# Refining a minibinder against the Obg domain

The target is the Obg domain of the GTPase Obg from Prochlorococcus marinus.

Target sequence: MQFIDQANIILKAGKGGNGIVSFRREKFVPAGGPSGGNGGKGGSIILVADNNLQTLLDFKFNREIFAKDGFKGGPNKRSGASGENTILKVPCGTEVRDVHTGIILGDLTIDKQSLTIAHGGRGGHGNAYYLSNQNRAPESFTEGQEGEIWEVQLELKLL

Starting binder sequence: SEMEETLESLERAVKALRPKMSNFTRRYWSLLLEQIRKAADSGDAEEFERLAKYARQKLRRIAGQ

Every structure and outcome described here is a computational prediction, with no laboratory measurement behind it.

## 1. Q35R

What does Q35R do in the binder's second helix? Predicted binding is about unchanged, so the starting design remains the reference. Arginine keeps glutamine's hydrogen bond to the backbone of target T101 and its packing against target I103, but stops packing against T101. The binder also shifts, gaining hydrogen bonds to target H119 and Q145 while losing those to D98 and G147, changes that may cancel out.

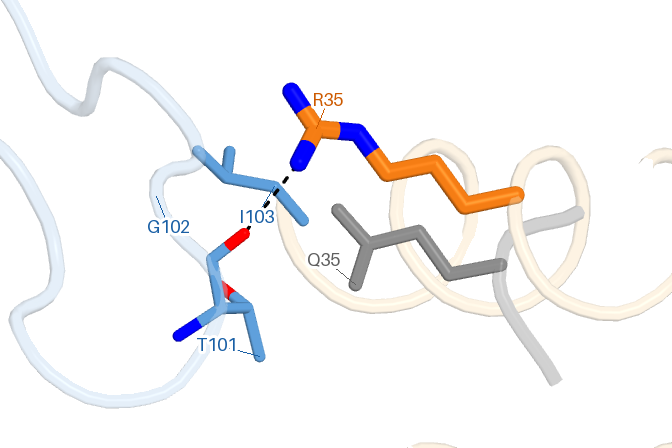
Q35R beside target T101, G102 and I103, with the old side chain in gray, the new one in orange and target residues in blue. These views use one predicted model apiece and draw its polar contacts as dashes; some don't hold up in repeat predictions, and the text doesn't count them.

## 2. R61K

Can lysine replace arginine in the third helix, as in R61K? It can, with little change in predicted binding, and the reference stays. Binder R61 hydrogen-bonds to target Q145 and G147 and rests against I149, whereas lysine finds no lasting partner. The binder settles differently, bringing its S22 to target H119 and its F24 to target I117, which may make up the loss.

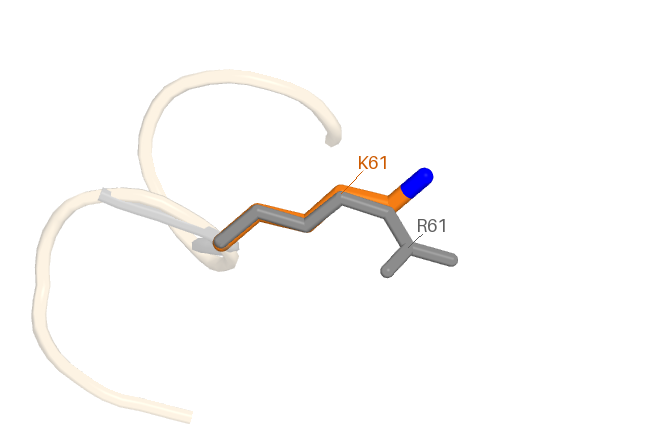
R61K, with the old binder laid onto the new pose and no target residue near enough to draw.

## 3. Q35L+G64K

How does the binder fare with Q35L+G64K? Predicted binding is stronger, and this mutant becomes the reference. Leucine gives up glutamine's contacts with target T101 but offers a wholly nonpolar side chain to target I103. Near the end of the third helix, G64 only grazed the target, while K64 hydrogen-bonds through its backbone to target Q145. Either mutation could supply the gain, which comes even though binder Y54 loses its hydrogen bond to target D98.

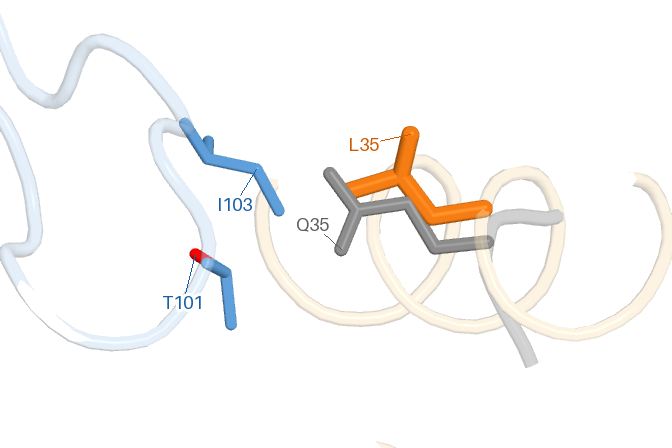
Q35L beside target T101 and I103.

## 4. L31N+R50S

What follows from the smaller polar side chains of L31N+R50S? The pair is expected to hurt and is dropped. In the second helix, N31 still lies against target I103, though asparagine is a less natural partner for it than leucine. In the third, S50 lacks arginine's hydrogen bond to the backbone of target H100, probably because it is too short. A salt bridge that the reference makes between binder R61 and target E146 also disappears. This mutant cannot separate these effects.

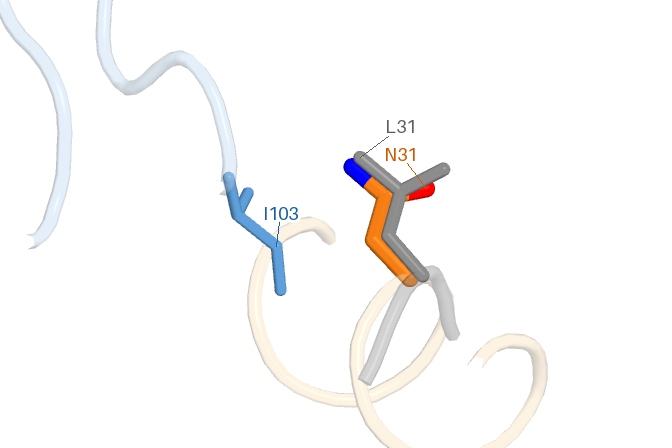
L31N beside target I103.

## 5. L35P+K58D

And what about L35P+K58D, with one mutation in each of those helices? Predicted binding is far weaker, and the reference stays. Binder L35 and K58 normally lie against target I103 and W150, but the mutant has no reliable placement on the target, so its contacts cannot be read. Proline tends to disrupt helices, and aspartate brings negative charge toward a region with several acidic residues. Either could be responsible.

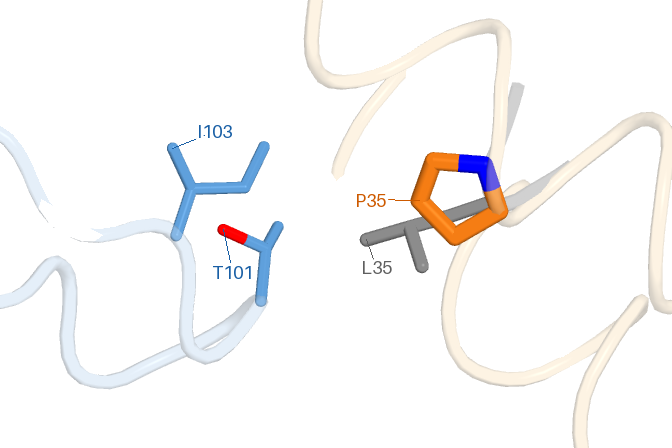
L35P with target T101 and I103.

## 6. Y28F+L32A

What happens when Y28F+L32A trims the second helix? Predicted binding holds about level, leaving the reference in place. Without the hydroxyl, binder residue 28 loses its hydrogen bond to target D98, but its ring still packs against D98, I103 and W150, and trades L105 for T101. A32 merely brushes target I103, where leucine leaned on T101. New contacts from binder S22 and F24 may compensate, so the losses are not necessarily free.

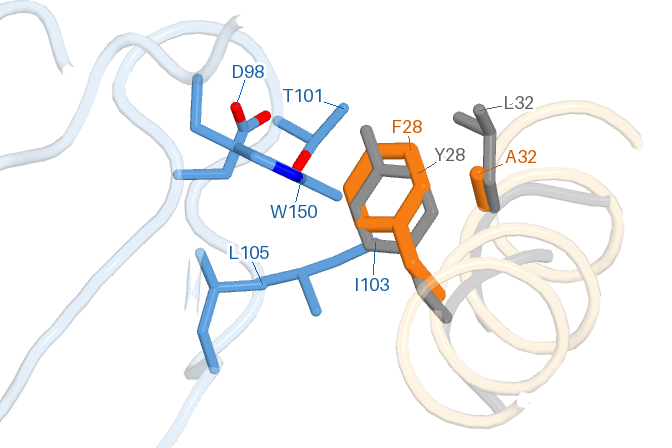
Y28F+L32A among target D98, T101, I103, L105 and W150.

## 7. L31Q

Does L31Q, a polar substitution on its own, matter? Predicted binding hardly moves, and the reference keeps leucine. Glutamine rests against target I103 just as leucine does, perhaps using the carbon portion of its side chain. Polarity at binder position 31 therefore seems acceptable. That casts some suspicion on R50S in mutant 4, although asparagine need not behave like glutamine.

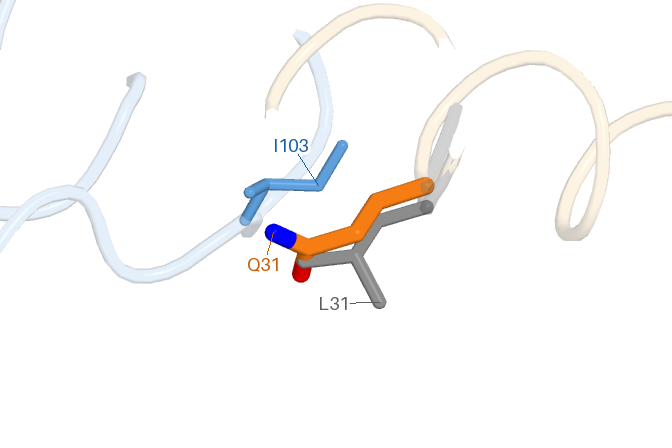
L31Q beside target I103.

## 8. L35Y

How does an aromatic ring do in L35Y? It is expected to hurt, so leucine stays. Tyrosine still meets target I103, and binder Y54 even regains its hydrogen bond to target D98, so the contacts do not explain the decline. Since arginine was tolerated here in the starting design, size alone seems an unlikely cause. A broad, rigid ring may simply fit this spot less well.

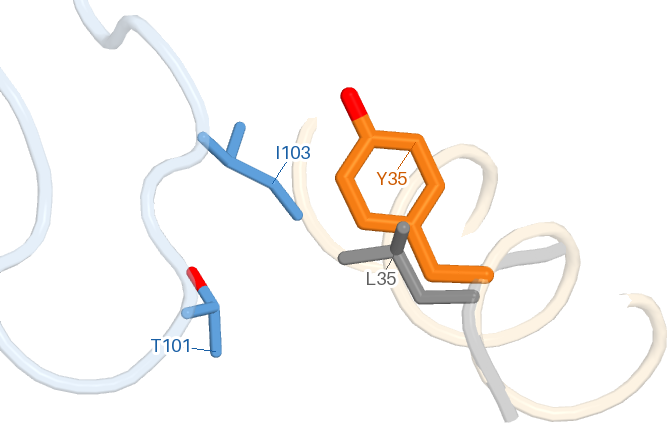
L35Y beside target T101 and I103.

## 9. K58F+K64N

What is the effect of replacing two third-helix lysines with K58F+K64N? Predicted binding is much the same, and neither mutation is kept. Phenylalanine takes over lysine's packing against target W150, while N64 loses the backbone hydrogen bond to target Q145. Binder R61 lets go of target E146, G147 and I149, but binder K20 picks up Q145, and S22 reaches target H119 and E148. The interface appears able to swap one set of peripheral contacts for another.

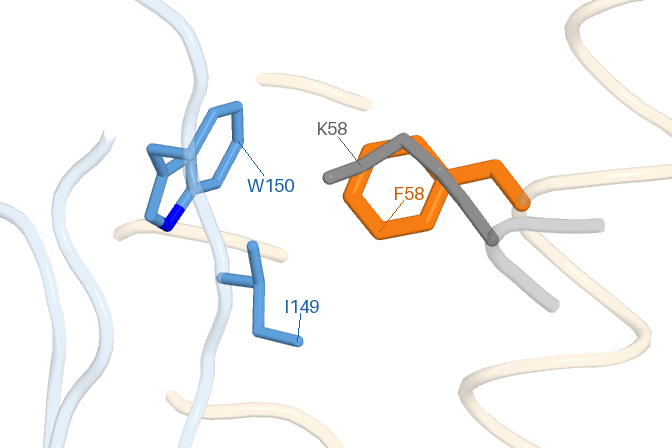
K58F beside target I149 and W150.

## 10. Y28F+K58Q

Does Y28F+K58Q change the picture? It is expected neither to help nor to hurt, and the reference stands. F28 again lacks the hydrogen bond to target D98 but packs against all of tyrosine's partners, plus T101. Q58 leaves target W150, and binder R61 loses its hold too, while binder F24 gains contact with target I117, H119 and W150. Both Y28F mutants suggest that the ring's packing matters more than the hydroxyl.

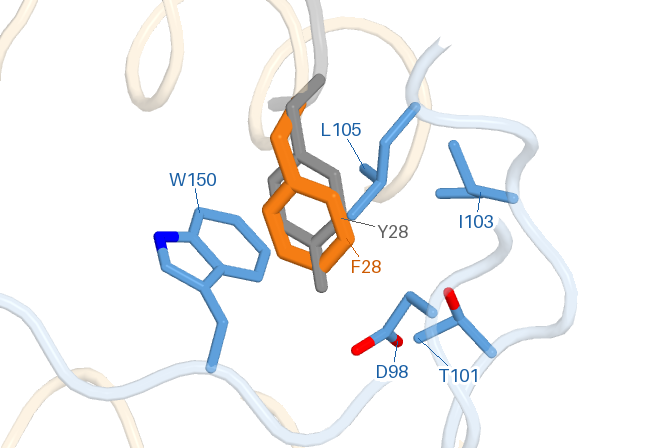
Y28F among target D98, T101, I103, L105 and W150.

## 11. Y54F

What does removing a third-helix hydroxyl with Y54F do? Predicted binding is essentially unchanged, and tyrosine is retained. Both rings lie against target H100 and T101. The reference already lacks the hydrogen bond from binder Y54 to target D98, so the hydroxyl probably has little to contribute. The salt bridge from binder R61 to target E146 is lost again with no evident cost, while binder F24 gains contact with target W150.

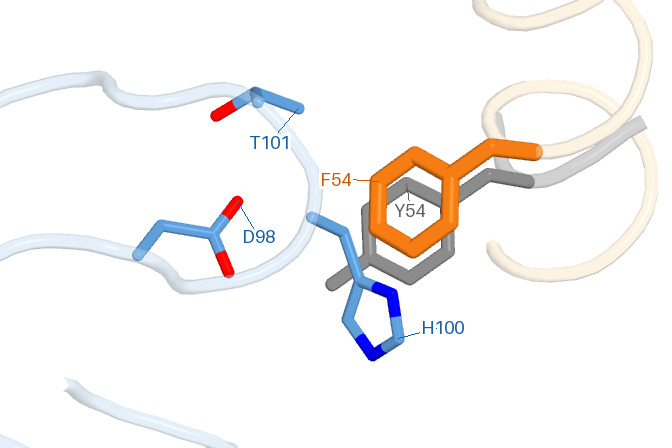
Y54F near target D98, H100 and T101.

## 12. R27V+L35H

How does the second helix respond to R27V+L35H? Predicted binding is weaker, so the pair is set aside. Binder R27 only skims target I104 in this reference, and valine makes no lasting contact. H35 stays against target I103, and the salt bridge from binder R61 to target E146 is absent. Histidine may share tyrosine's difficulty as a ring at position 35, but valine is also a poorer helix former than arginine, and neither can be blamed alone.

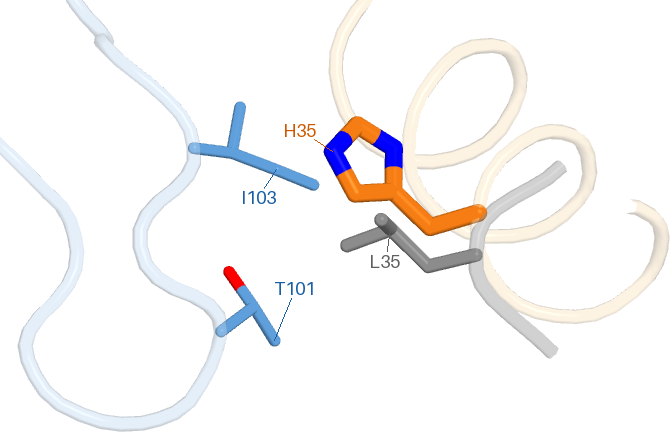
L35H beside target T101 and I103.

## 13. F24I

What comes of F24I, near the start of the second helix? The mutation is expected to help, and this mutant becomes the reference. Isoleucine packs against target L105 and L115, the same strand residues that phenylalanine touches. Around it, binder S22 gains packing with target H119, T25 a hydrogen bond to target E148, and Q65 packing with target E146. A plausible reading is that the compact, branched side chain fits the leucines better and lets its neighbors settle closer.

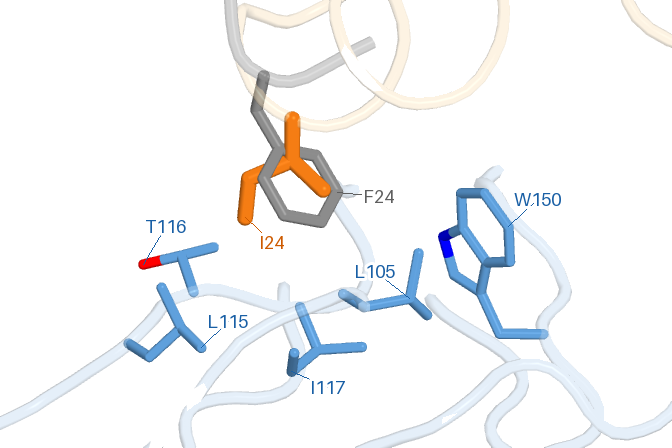
F24I among target L105, L115, T116, I117 and W150.

## 14. R61H

Does R61H make a difference to the new reference? Predicted binding stays about where it is, so arginine remains. Binder R61 now rests against target I149. Histidine instead lies against target E146 and hydrogen-bonds to the backbone of G147. This looks like an even exchange along the same stretch of the target.

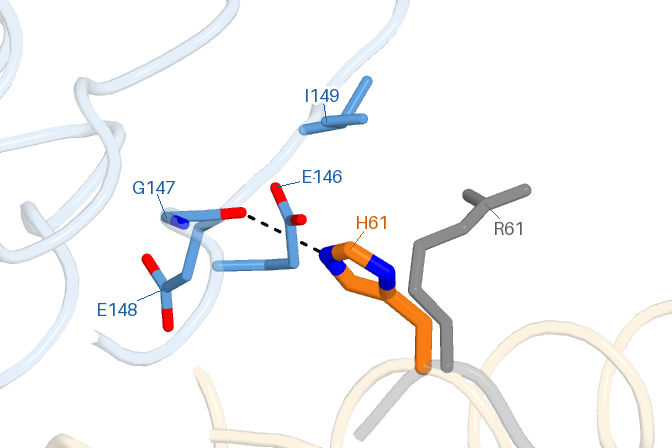
R61H beside target E146, G147, E148 and I149.

## 15. K38E+R61H

What if a charge reversal is added, giving K38E+R61H? Predicted binding again shows no real change, and the reference is kept. H61 repeats its contacts with target E146 and G147. Binder position 38, in the second helix, has no persistent contact with the target as either lysine or glutamate, which probably explains why its charge matters so little.

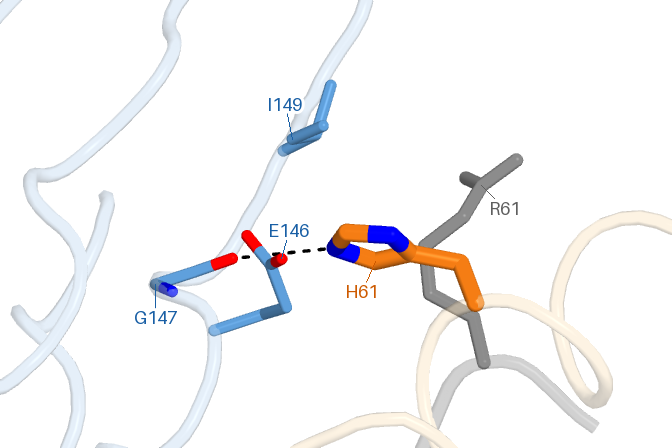
R61H beside target E146, G147 and I149.

## 16. I24Y+R50N

Where does I24Y+R50N lead? Predicted binding is much weaker, and both mutations are discarded. Y24 keeps contact with target L105 and hydrogen-bonds to its backbone, but loses L115. N50 lacks arginine's hydrogen bond to the backbone of target H100. The contacts that binder S22, T25 and Q65 gained with F24I also vanish, although binder Y54 recovers its bond to target D98. With both sites disturbed, this mutant alone cannot apportion the loss.

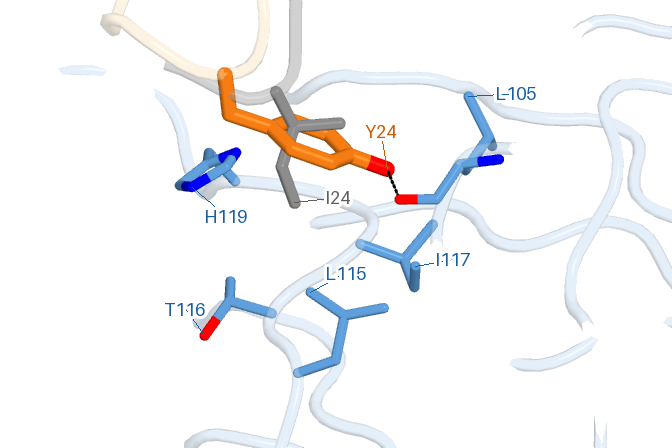
I24Y among target L105, L115, T116, I117 and H119.

## 17. L31A

What does shortening a side chain with L31A do? Predicted binding is about equal, and the reference is unchanged. Even alanine's methyl group touches target I103, which suggests that the helix passes close to the target here. Together with L31Q, this implies that binder position 31 depends little on leucine's size or hydrophobicity.

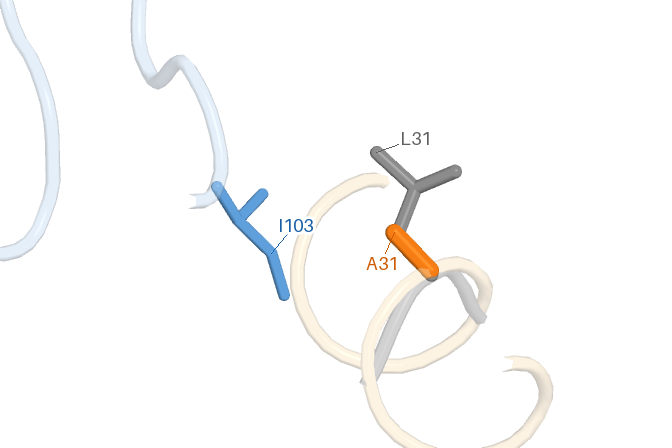
L31A beside target I103.

## 18. I24Y

What does I24Y do by itself? It is expected to hurt, though less than when paired with R50N, and isoleucine stays. Tyrosine again gains a hydrogen bond to the backbone of target L105 while giving up L115, and binder S22 loses target H119. Neither the new bond nor the restored one from binder Y54 to target D98 appears to repay the lost packing. The steeper decline in mutant 16 suggests that R50N adds a cost of its own, at least alongside Y24.

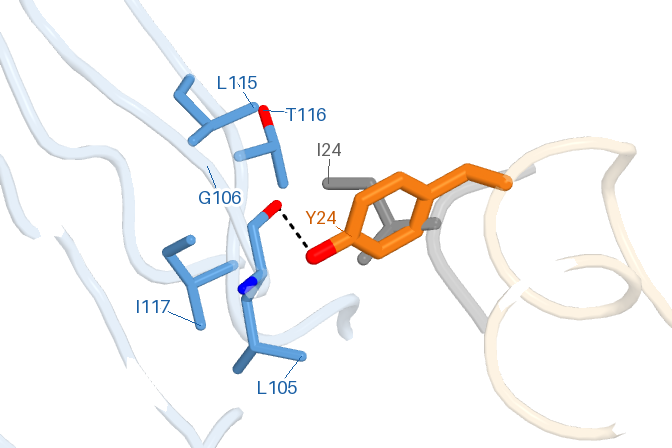
I24Y among target L105, G106, L115, T116 and I117.

## What this target wants from a binder

The best design carries F24I+Q35L+G64K, and its predicted binding is far stronger than that of the starting design.

Final binder sequence: SEMEETLESLERAVKALRPKMSNITRRYWSLLLELIRKAADSGDAEEFERLAKYARQKLRRIAKQ

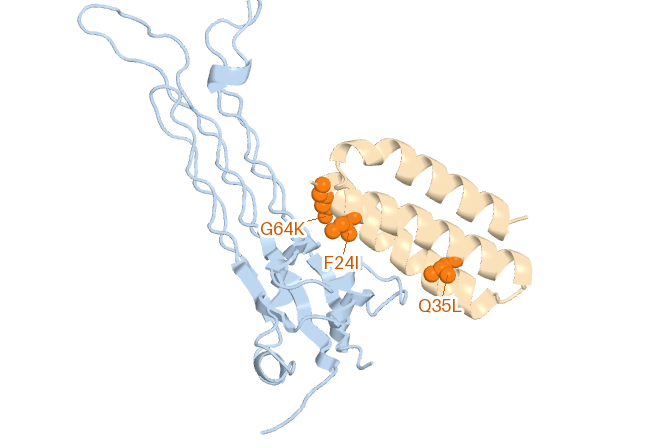
The whole final complex, with the target in pale blue, the binder in pale orange and side chains that differ from the start as orange spheres.

The predictions favor a helix that covers target I103, L105, L115 and W150 with well-fitted nonpolar groups. Binder position 24 does best with isoleucine against L105 and L115, the one gain traced to a single mutation. Position 35 favors leucine against I103, although it arrived together with G64K. Between them, position 28 holds an aromatic ring over target D98, I103, L105 and W150. Its hydroxyl appears optional, and no mutant tests the loss of the ring.

In the third helix, the predictions favor keeping R50, which reaches the backbone of target H100. Both mutants that shorten it have weaker predicted binding, though each carries a second mutation. Either tyrosine or phenylalanine serves at binder position 54, against target H100 and T101. Binder positions 31, 38 and 61 accept varied side chains, and position 58 tolerates phenylalanine or glutamine in the pairs tried.

The predictions argue against aromatic rings at binder positions 24 and 35, and against combining proline at 35 with aspartate at 58. Overall, they favor snug nonpolar packing over extra hydrogen bonds gained at its expense.